Researcher: The target is the transcriptional regulatory protein DegU from Bacteroidota, possibly just one domain: MHKIKILMIEDRKIMRDTIKILLKKTNEIEIVSEADNGEEGLERAIETSADVILLDINLPFMNGFEVAEKVLKINPDKKVLVYSIHNSEYYVAKMFNLGVKGYALKDDSFDFLVEAIKAVYKGKTIISNQIEFKHIRKENLLQIPLQV

The starting nanobody, numbered sequentially, is: QVQLQESGGGLVQAGGSLRLSCAASGGTFDYGLMAWFRQAPGKAREFAAGILLIGDTTDYEDSVKGRFTISRDNAKNTMYLQMNSLKPEDTAVYYCAALSLENVLQNNLFKYADYWGKGTQVTVSS

A model of the two together, with the target as the first chain:
Amino acid sequence: MHKIKILMIEDRKIMRDTIKILLKKTNEIEIVSEADNGEEGLERAIETSADVILLDINLPFMNGFEVAEKVLKINPDKKVLVYSIHNSEYYVAKMFNLGVKGYALKDDSFDFLVEAIKAVYKGKTIISNQIEFKHIRKENLLQIPLQV
Amino acid sequence: QVQLQESGGGLVQAGGSLRLSCAASGGTFDYGLMAWFRQAPGKAREFAAGILLIGDTTDYEDSVKGRFTISRDNAKNTMYLQMNSLKPEDTAVYYCAALSLENVLQNNLFKYADYWGKGTQVTVSS
Repeated sequence: MHKIKILMIEDRKIMRDTIKILLKKTNEIEIVSEADNGEEGLERAIETSADVILLDINLPFMNGFEVAEKVLKINPDKKVLVYSIHNSEYYVAKMFNLGVKGYALKDDSFDFLVEAIKAVYKGKTIISNQIEFKHIRKENLLQIPLQV
Repeated sequence: QVQLQESGGGLVQAGGSLRLSCAASGGTFDYGLMAWFRQAPGKAREFAAGILLIGDTTDYEDSVKGRFTISRDNAKNTMYLQMNSLKPEDTAVYYCAALSLENVLQNNLFKYADYWGKGTQVTVSS
């Protein structure tokens, strides 16, 4: 069985190691590269053969919005999944406008993170069910490529 | 049933050191992380230091980095917090805690734990 390969960009080592341990138990998903800041994250994201980039927003030196913007400007086909504490429809909209394919919350279940990784790997878009869309229409975010 | 018992608290002058211990007993729990939290007077309980039980990765709150060292001894089923260069701001009740790996992810700021000790008072005089 071919494993989904992840580049993980997350500044806290305890979080990176926890994610690796949990994903290894799935036997379906593998962290093949890591970065602990946005500048190194960007560099590795440009060079990586990983299938999905798992991206935190709060990063030193270059935040996750900047990383996503620069990666996706260079290669719009990169599959980026945001994994964040920020439960904000506006953060979701900003990321999807940059070309991000998924937005998961750290307080989602681990099963949802696995579901999100698989969805983004298959070219689908996915957004955490915990995000409440009061002012932004979720369907418009999912149709952004159709309006280009 | 998991039980966590702290010891080693007390009164110490600023600049001094203390070593806290947390003994775990009472069954099996699929621990991902053991941690020290602290609660200063009038404040919420907050994460201070943690250690993953697979690979011994540590994490520290910024205000204690370089001064506190978390460690463990598997043979004694005990976790330690070595606290050096203590400041009056370190005065708090210190709690031993245990978390599953999934709760580490879901609790990014470590707001809760699966099991808590009773706490041990640390008082740092100026």

Modeller: All structures and outcomes here are predicted, not measured.

Researcher: The binder's Phe110, in CDR3, only grazes target Arg12 and Ile14. What does F110Y do?

Modeller: Computed binding holds steady. The tyrosine hydrogen-bonds to Arg12 without evident benefit, so the starting sequence remains the current lead.

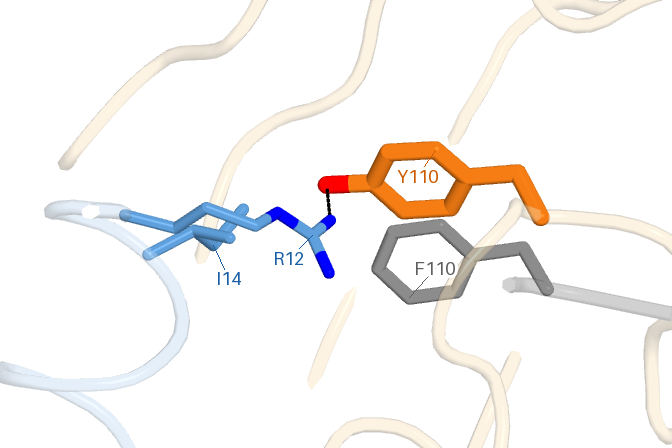
F110Y beside target Arg12 and Ile14, with the old side chain gray, the new one orange and target residues blue. In every panel, a dashed line is a polar contact in that particular model; the discussion ignores those that don't recur across predictions.

Researcher: And L105T? This CDR3 leucine rests against target Met15, Thr18, Ile19 and Leu22.

Modeller: That design comes out behind in the prediction. Threonine only brushes Thr18 and Leu22, and binder Glu102 and Asn108 lose their contacts. A small polar residue probably suits this largely hydrophobic helix face poorly.

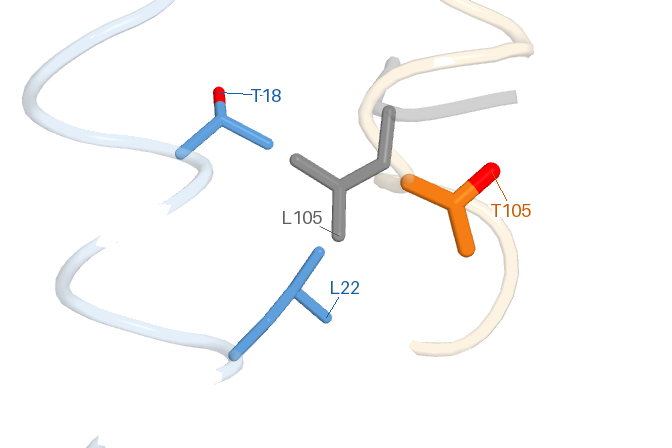
L105T near target Thr18 and Leu22, with the old binder overlaid on the new pose.

Researcher: In CDR1, Leu33 touches target Ile14. What happens with L33M?

Modeller: Computed binding goes up, making this the current lead. Methionine touches the same Ile14, so the contacts don't explain the gain, though its flexible chain may fit more comfortably.

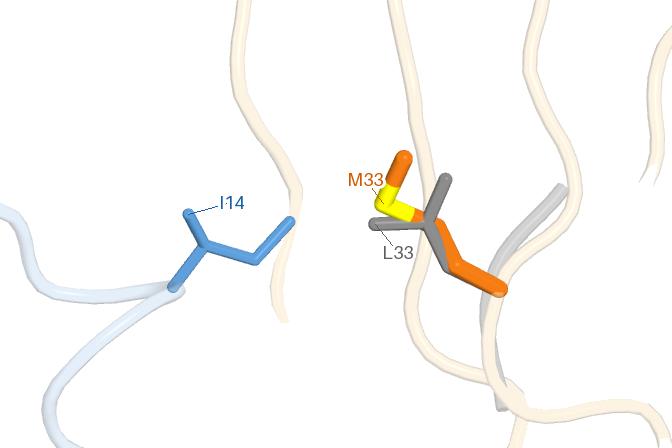
L33M beside target Ile14.

Researcher: Keeping Met33, what about T57V with L105V? Thr57, in CDR2, contacts target Lys13, Ile14 and Asp17, hydrogen-bonding to the aspartate. Binder Leu105 now meets target Thr18, Ile19 and Leu22.

Modeller: The pair falls far behind in the prediction. Val57 retains only Lys13, while Val105 meets target Met15, Thr18 and Tyr83. Binder Glu102 gains contact with Leu22 but loses a hydrogen bond to the target's Phe110 backbone. Removing Thr57's hydroxyl could be costly, but this design cannot separate the mutations.

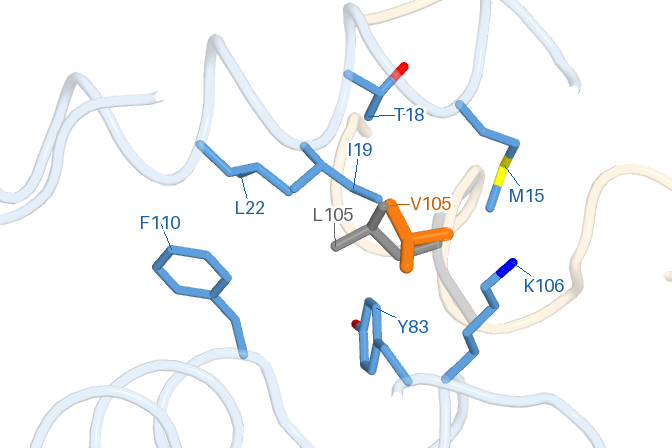
L105V among target Met15, Thr18, Ile19, Leu22 and Tyr83.

Researcher: How do D56G and N108D fare together? Binder Asp56, in CDR2, has no lasting target contact. Asn108, in CDR3, touches target Ile85 and Lys106, and its backbone hydrogen-bonds to Arg12.

Modeller: They come out level in the prediction, and neither is kept. Gly56 finds no partner. The new aspartate keeps the backbone bond, touches target Met15 and Ile85, and forms salt bridges with Arg12 and Lys106, while binder Thr57 stops packing against target Asp17. The cost of stripping water from the charges may offset those bridges.

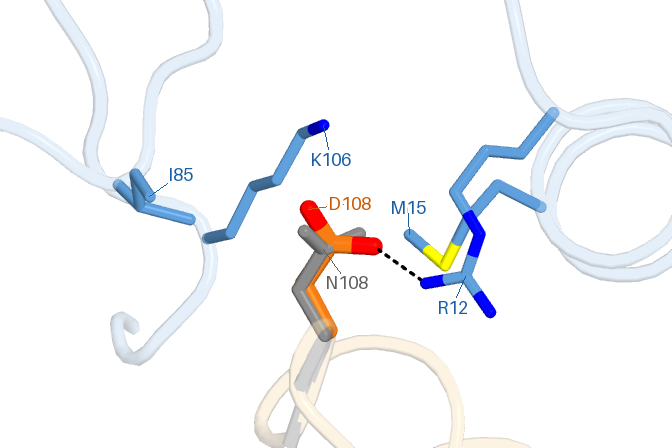
N108D with target Arg12, Met15, Ile85 and Lys106.

Researcher: Suppose L105V comes with Q106K. The leucine lies against target Thr18, Ile19 and Leu22, while binder Gln106 touches target Asp107 and hydrogen-bonds to the Asp108 backbone.

Modeller: Computed binding hardly moves, so the current lead stands. Valine contacts target Met15, Thr18, Tyr83 and Lys106; the binder's new lysine keeps Asp107 but lacks the hydrogen bond. Valine seems tolerable, which points toward T57V in the earlier drop.

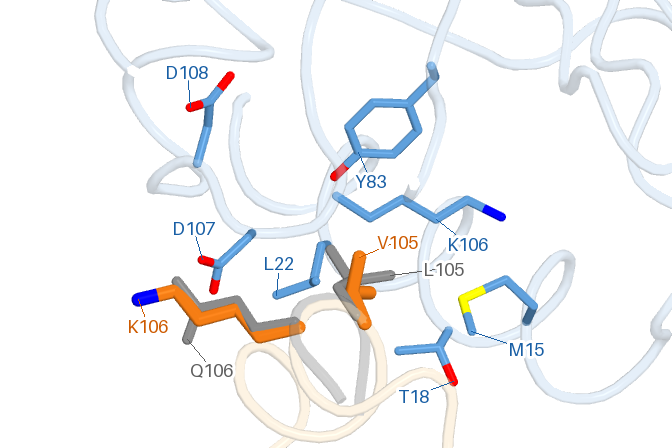
L105V and Q106K near target Met15, Thr18, Tyr83, Asp107 and Asp108.

Researcher: What does F110Y do with Met33 present? The binder's phenylalanine still skims target Arg12 and Ile14.

Modeller: The prediction is again about even, and phenylalanine stays. Tyrosine's hydrogen bond to Arg12 reappears, perhaps merely replacing one to water.

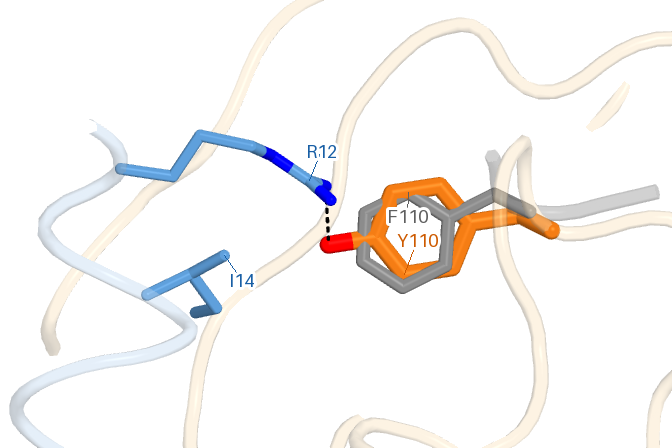
F110Y next to target Arg12 and Ile14.

Researcher: And N108F, replacing the asparagine that touches target Ile85 and Lys106 and bonds through its backbone to Arg12?

Modeller: Computed binding goes down. Phenylalanine holds no consistent target contact. Since aspartate was tolerated, the ring may be too bulky or too nonpolar beside these charged loops.

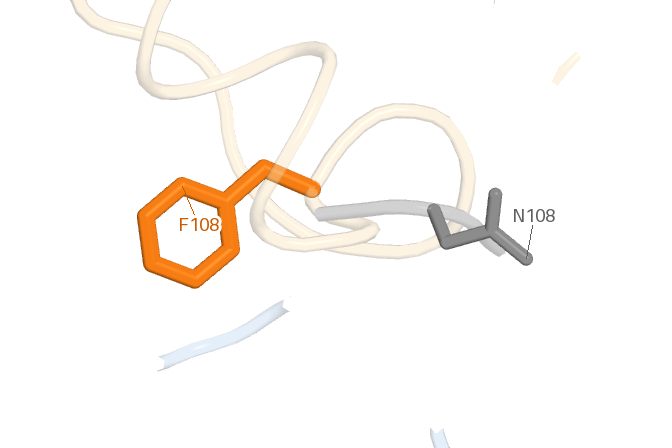
N108F with the old binder overlaid on the new pose and no target residue near enough to draw.

Researcher: Leu101, in CDR3, sits against target Thr18, Ile21 and Leu22. How does L101T compare?

Modeller: It comes out far behind in the prediction. Threonine reaches only Leu22. Binder Glu102 also picks up Leu22 but loses its bond to the target's Phe110 backbone. This helical patch probably needs leucine's reach and hydrophobicity.

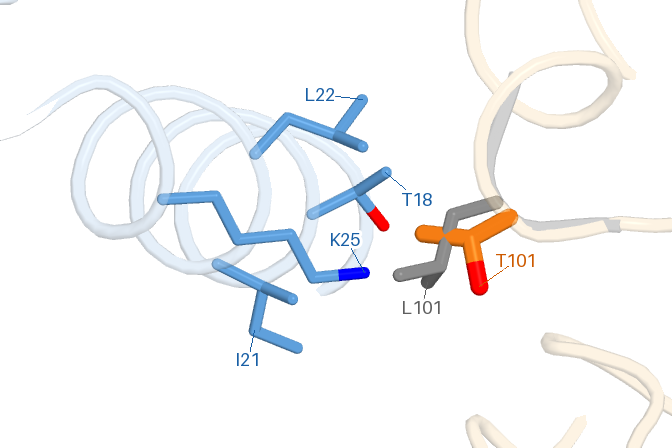
L101T facing target Thr18, Ile21, Leu22 and Lys25.

Researcher: What about D56G alone, where the aspartate has no regular partner on the target?

Modeller: Computed binding is essentially unchanged, and the mutation is left out. Glycine has no partner either. Binder Asn108 gains a hydrogen bond to target Arg12, and binder Thr57 loses its packing against Asp17. The side chain at 56 appears dispensable.

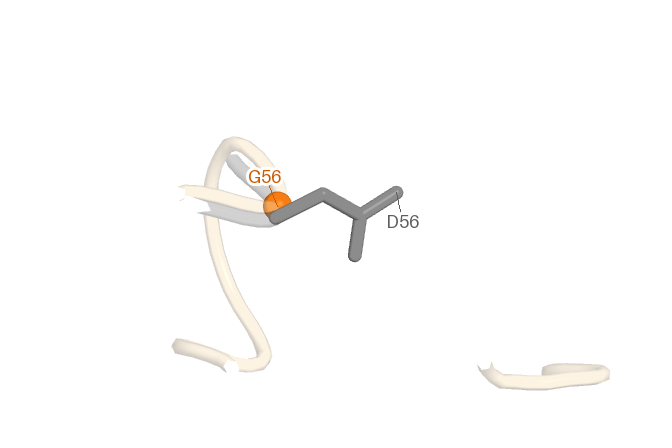
D56G, with no target residue close enough to show.

Researcher: Take T57M with L109I. Binder Thr57 touches target Lys13 and Ile14 and bonds to Asp17; Leu109, in CDR3, just brushes target Arg12.

Modeller: Computed binding goes down sharply. No reliable pose emerges, so new contacts can't be read. Losing the small hydroxyl-bearing threonine is a plausible cause, as with T57V, but L109I may contribute.

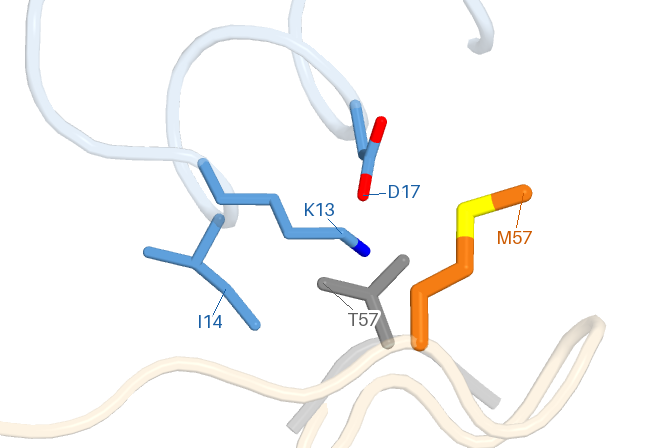
T57M with target Lys13, Ile14 and Asp17.

Researcher: And L52G with L109I? Leu52, in CDR2, leans on target Ile14 and Asp17, while binder Leu109 has that glancing contact with Arg12.

Modeller: This design lands far behind in the prediction, with its placement on the target uncertain. Glycine probably removes useful cover over Ile14, although L109I, shared with the previous design, could also be responsible.

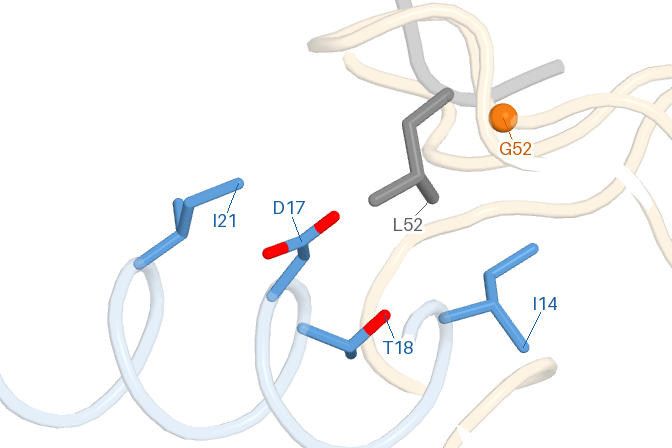
L52G with target Ile14, Asp17, Thr18 and Ile21.

Researcher: What does L105Q do where leucine meets target Thr18, Ile19 and Leu22?

Modeller: It sends computed binding down. Glutamine touches target Ile19, Leu22 and Phe110, and hydrogen-bonds to the target's Tyr83 and its backbone at Lys106, Asp108 and Phe110. However, binder Glu102 loses its hold on Phe110, and binder Gln106 its bond to Asp108. Glutamine may compete with its neighbours while burying a polar group in greasy surroundings.

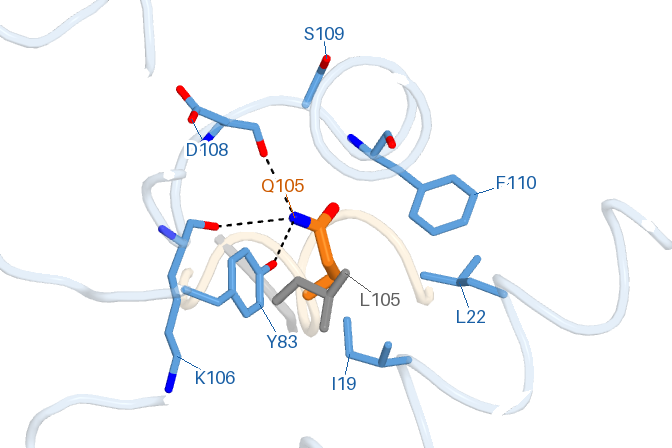
L105Q among target Ile19, Leu22, Tyr83, Lys106, Asp108 and Phe110.

Researcher: How about L101K, at the leucine covering target Thr18, Ile21 and Leu22?

Modeller: Computed binding goes down steeply, and no trustworthy pose remains. A positive charge probably suits that hydrophobic patch badly, especially near target Lys25.

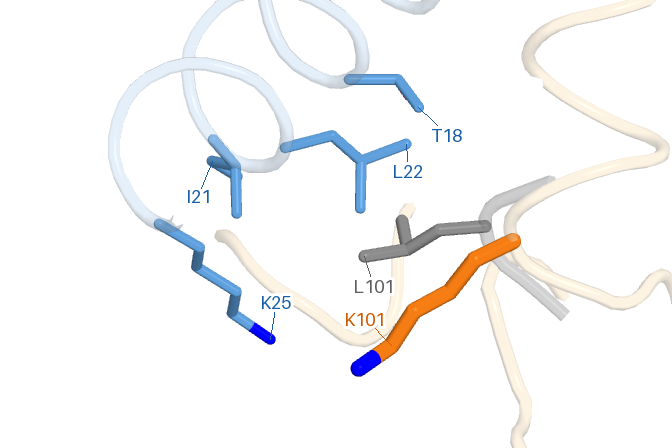
L101K with target Thr18, Ile21, Leu22 and Lys25.

Researcher: What about L105V with L109G? Binder Leu105 contacts target Thr18, Ile19 and Leu22, and binder Leu109 scarcely reaches Arg12.

Modeller: The pair comes out ahead in the prediction and becomes the current lead. Valine nestles against target Met15, Thr18 and Tyr83, while glycine makes no persistent contact. Glycine may let CDR3 settle more easily, but neither mutation appears alone, so the gain belongs to the pair.

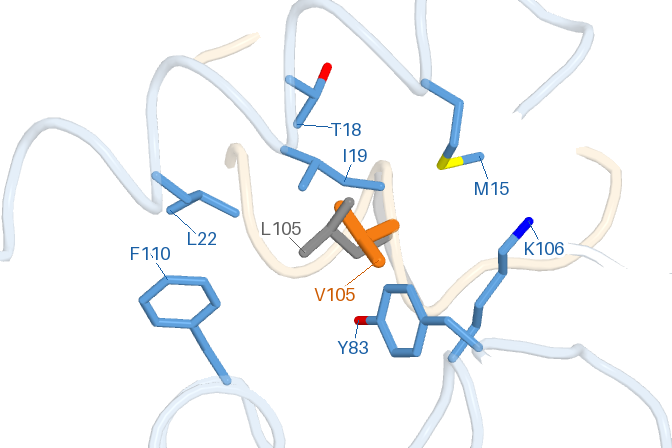
L105V surrounded by target Met15, Thr18, Ile19, Leu22 and Tyr83.

Researcher: Which design is best overall?

Modeller: The one carrying L33M, L105V and L109G, which comes out far ahead of the start in the prediction and has a confidently modelled interface: QVQLQESGGGLVQAGGSLRLSCAASGGTFDYGMMAWFRQAPGKAREFAAGILLIGDTTDYEDSVKGRFTISRDNAKNTMYLQMNSLKPEDTAVYYCAALSLENVVQNNGFKYADYWGKGTQVTVSS

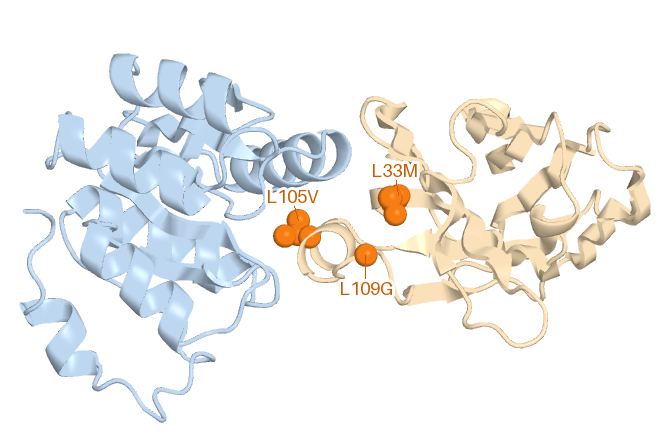
The whole final complex, with the target pale blue, the binder pale orange and side chains that differ from the start as orange spheres.

Researcher: What does this target want from a binder?

Modeller: The predictions favor nonpolar cover along the target helix bearing Ile14, Thr18, Ile21 and Leu22. Binder Met33 and Leu52 cover Ile14, with methionine preferred over leucine at 33, and binder Ile54, Leu101, Val104 and Val105 continue along that face. Keep leucine at 101, and leucine or valine at 105, where valine does best alongside Gly109.

Polar contacts border this patch. Binder Thr57, which appears worth preserving, bonds to target Asp17, and binder Asp59 pairs with target Arg12. Binder Glu102 and Gln106 bond to the target's backbone.

The predictions argue against polar or charged residues at binder position 101, polar ones at 105 and a large ring at 108. Less certainly, because the evidence comes from pairs, they discourage replacing Thr57, trimming Leu52 to glycine or putting isoleucine at 109. Extra hydrogen bonds and salt bridges alone bring no computed gain in these designs.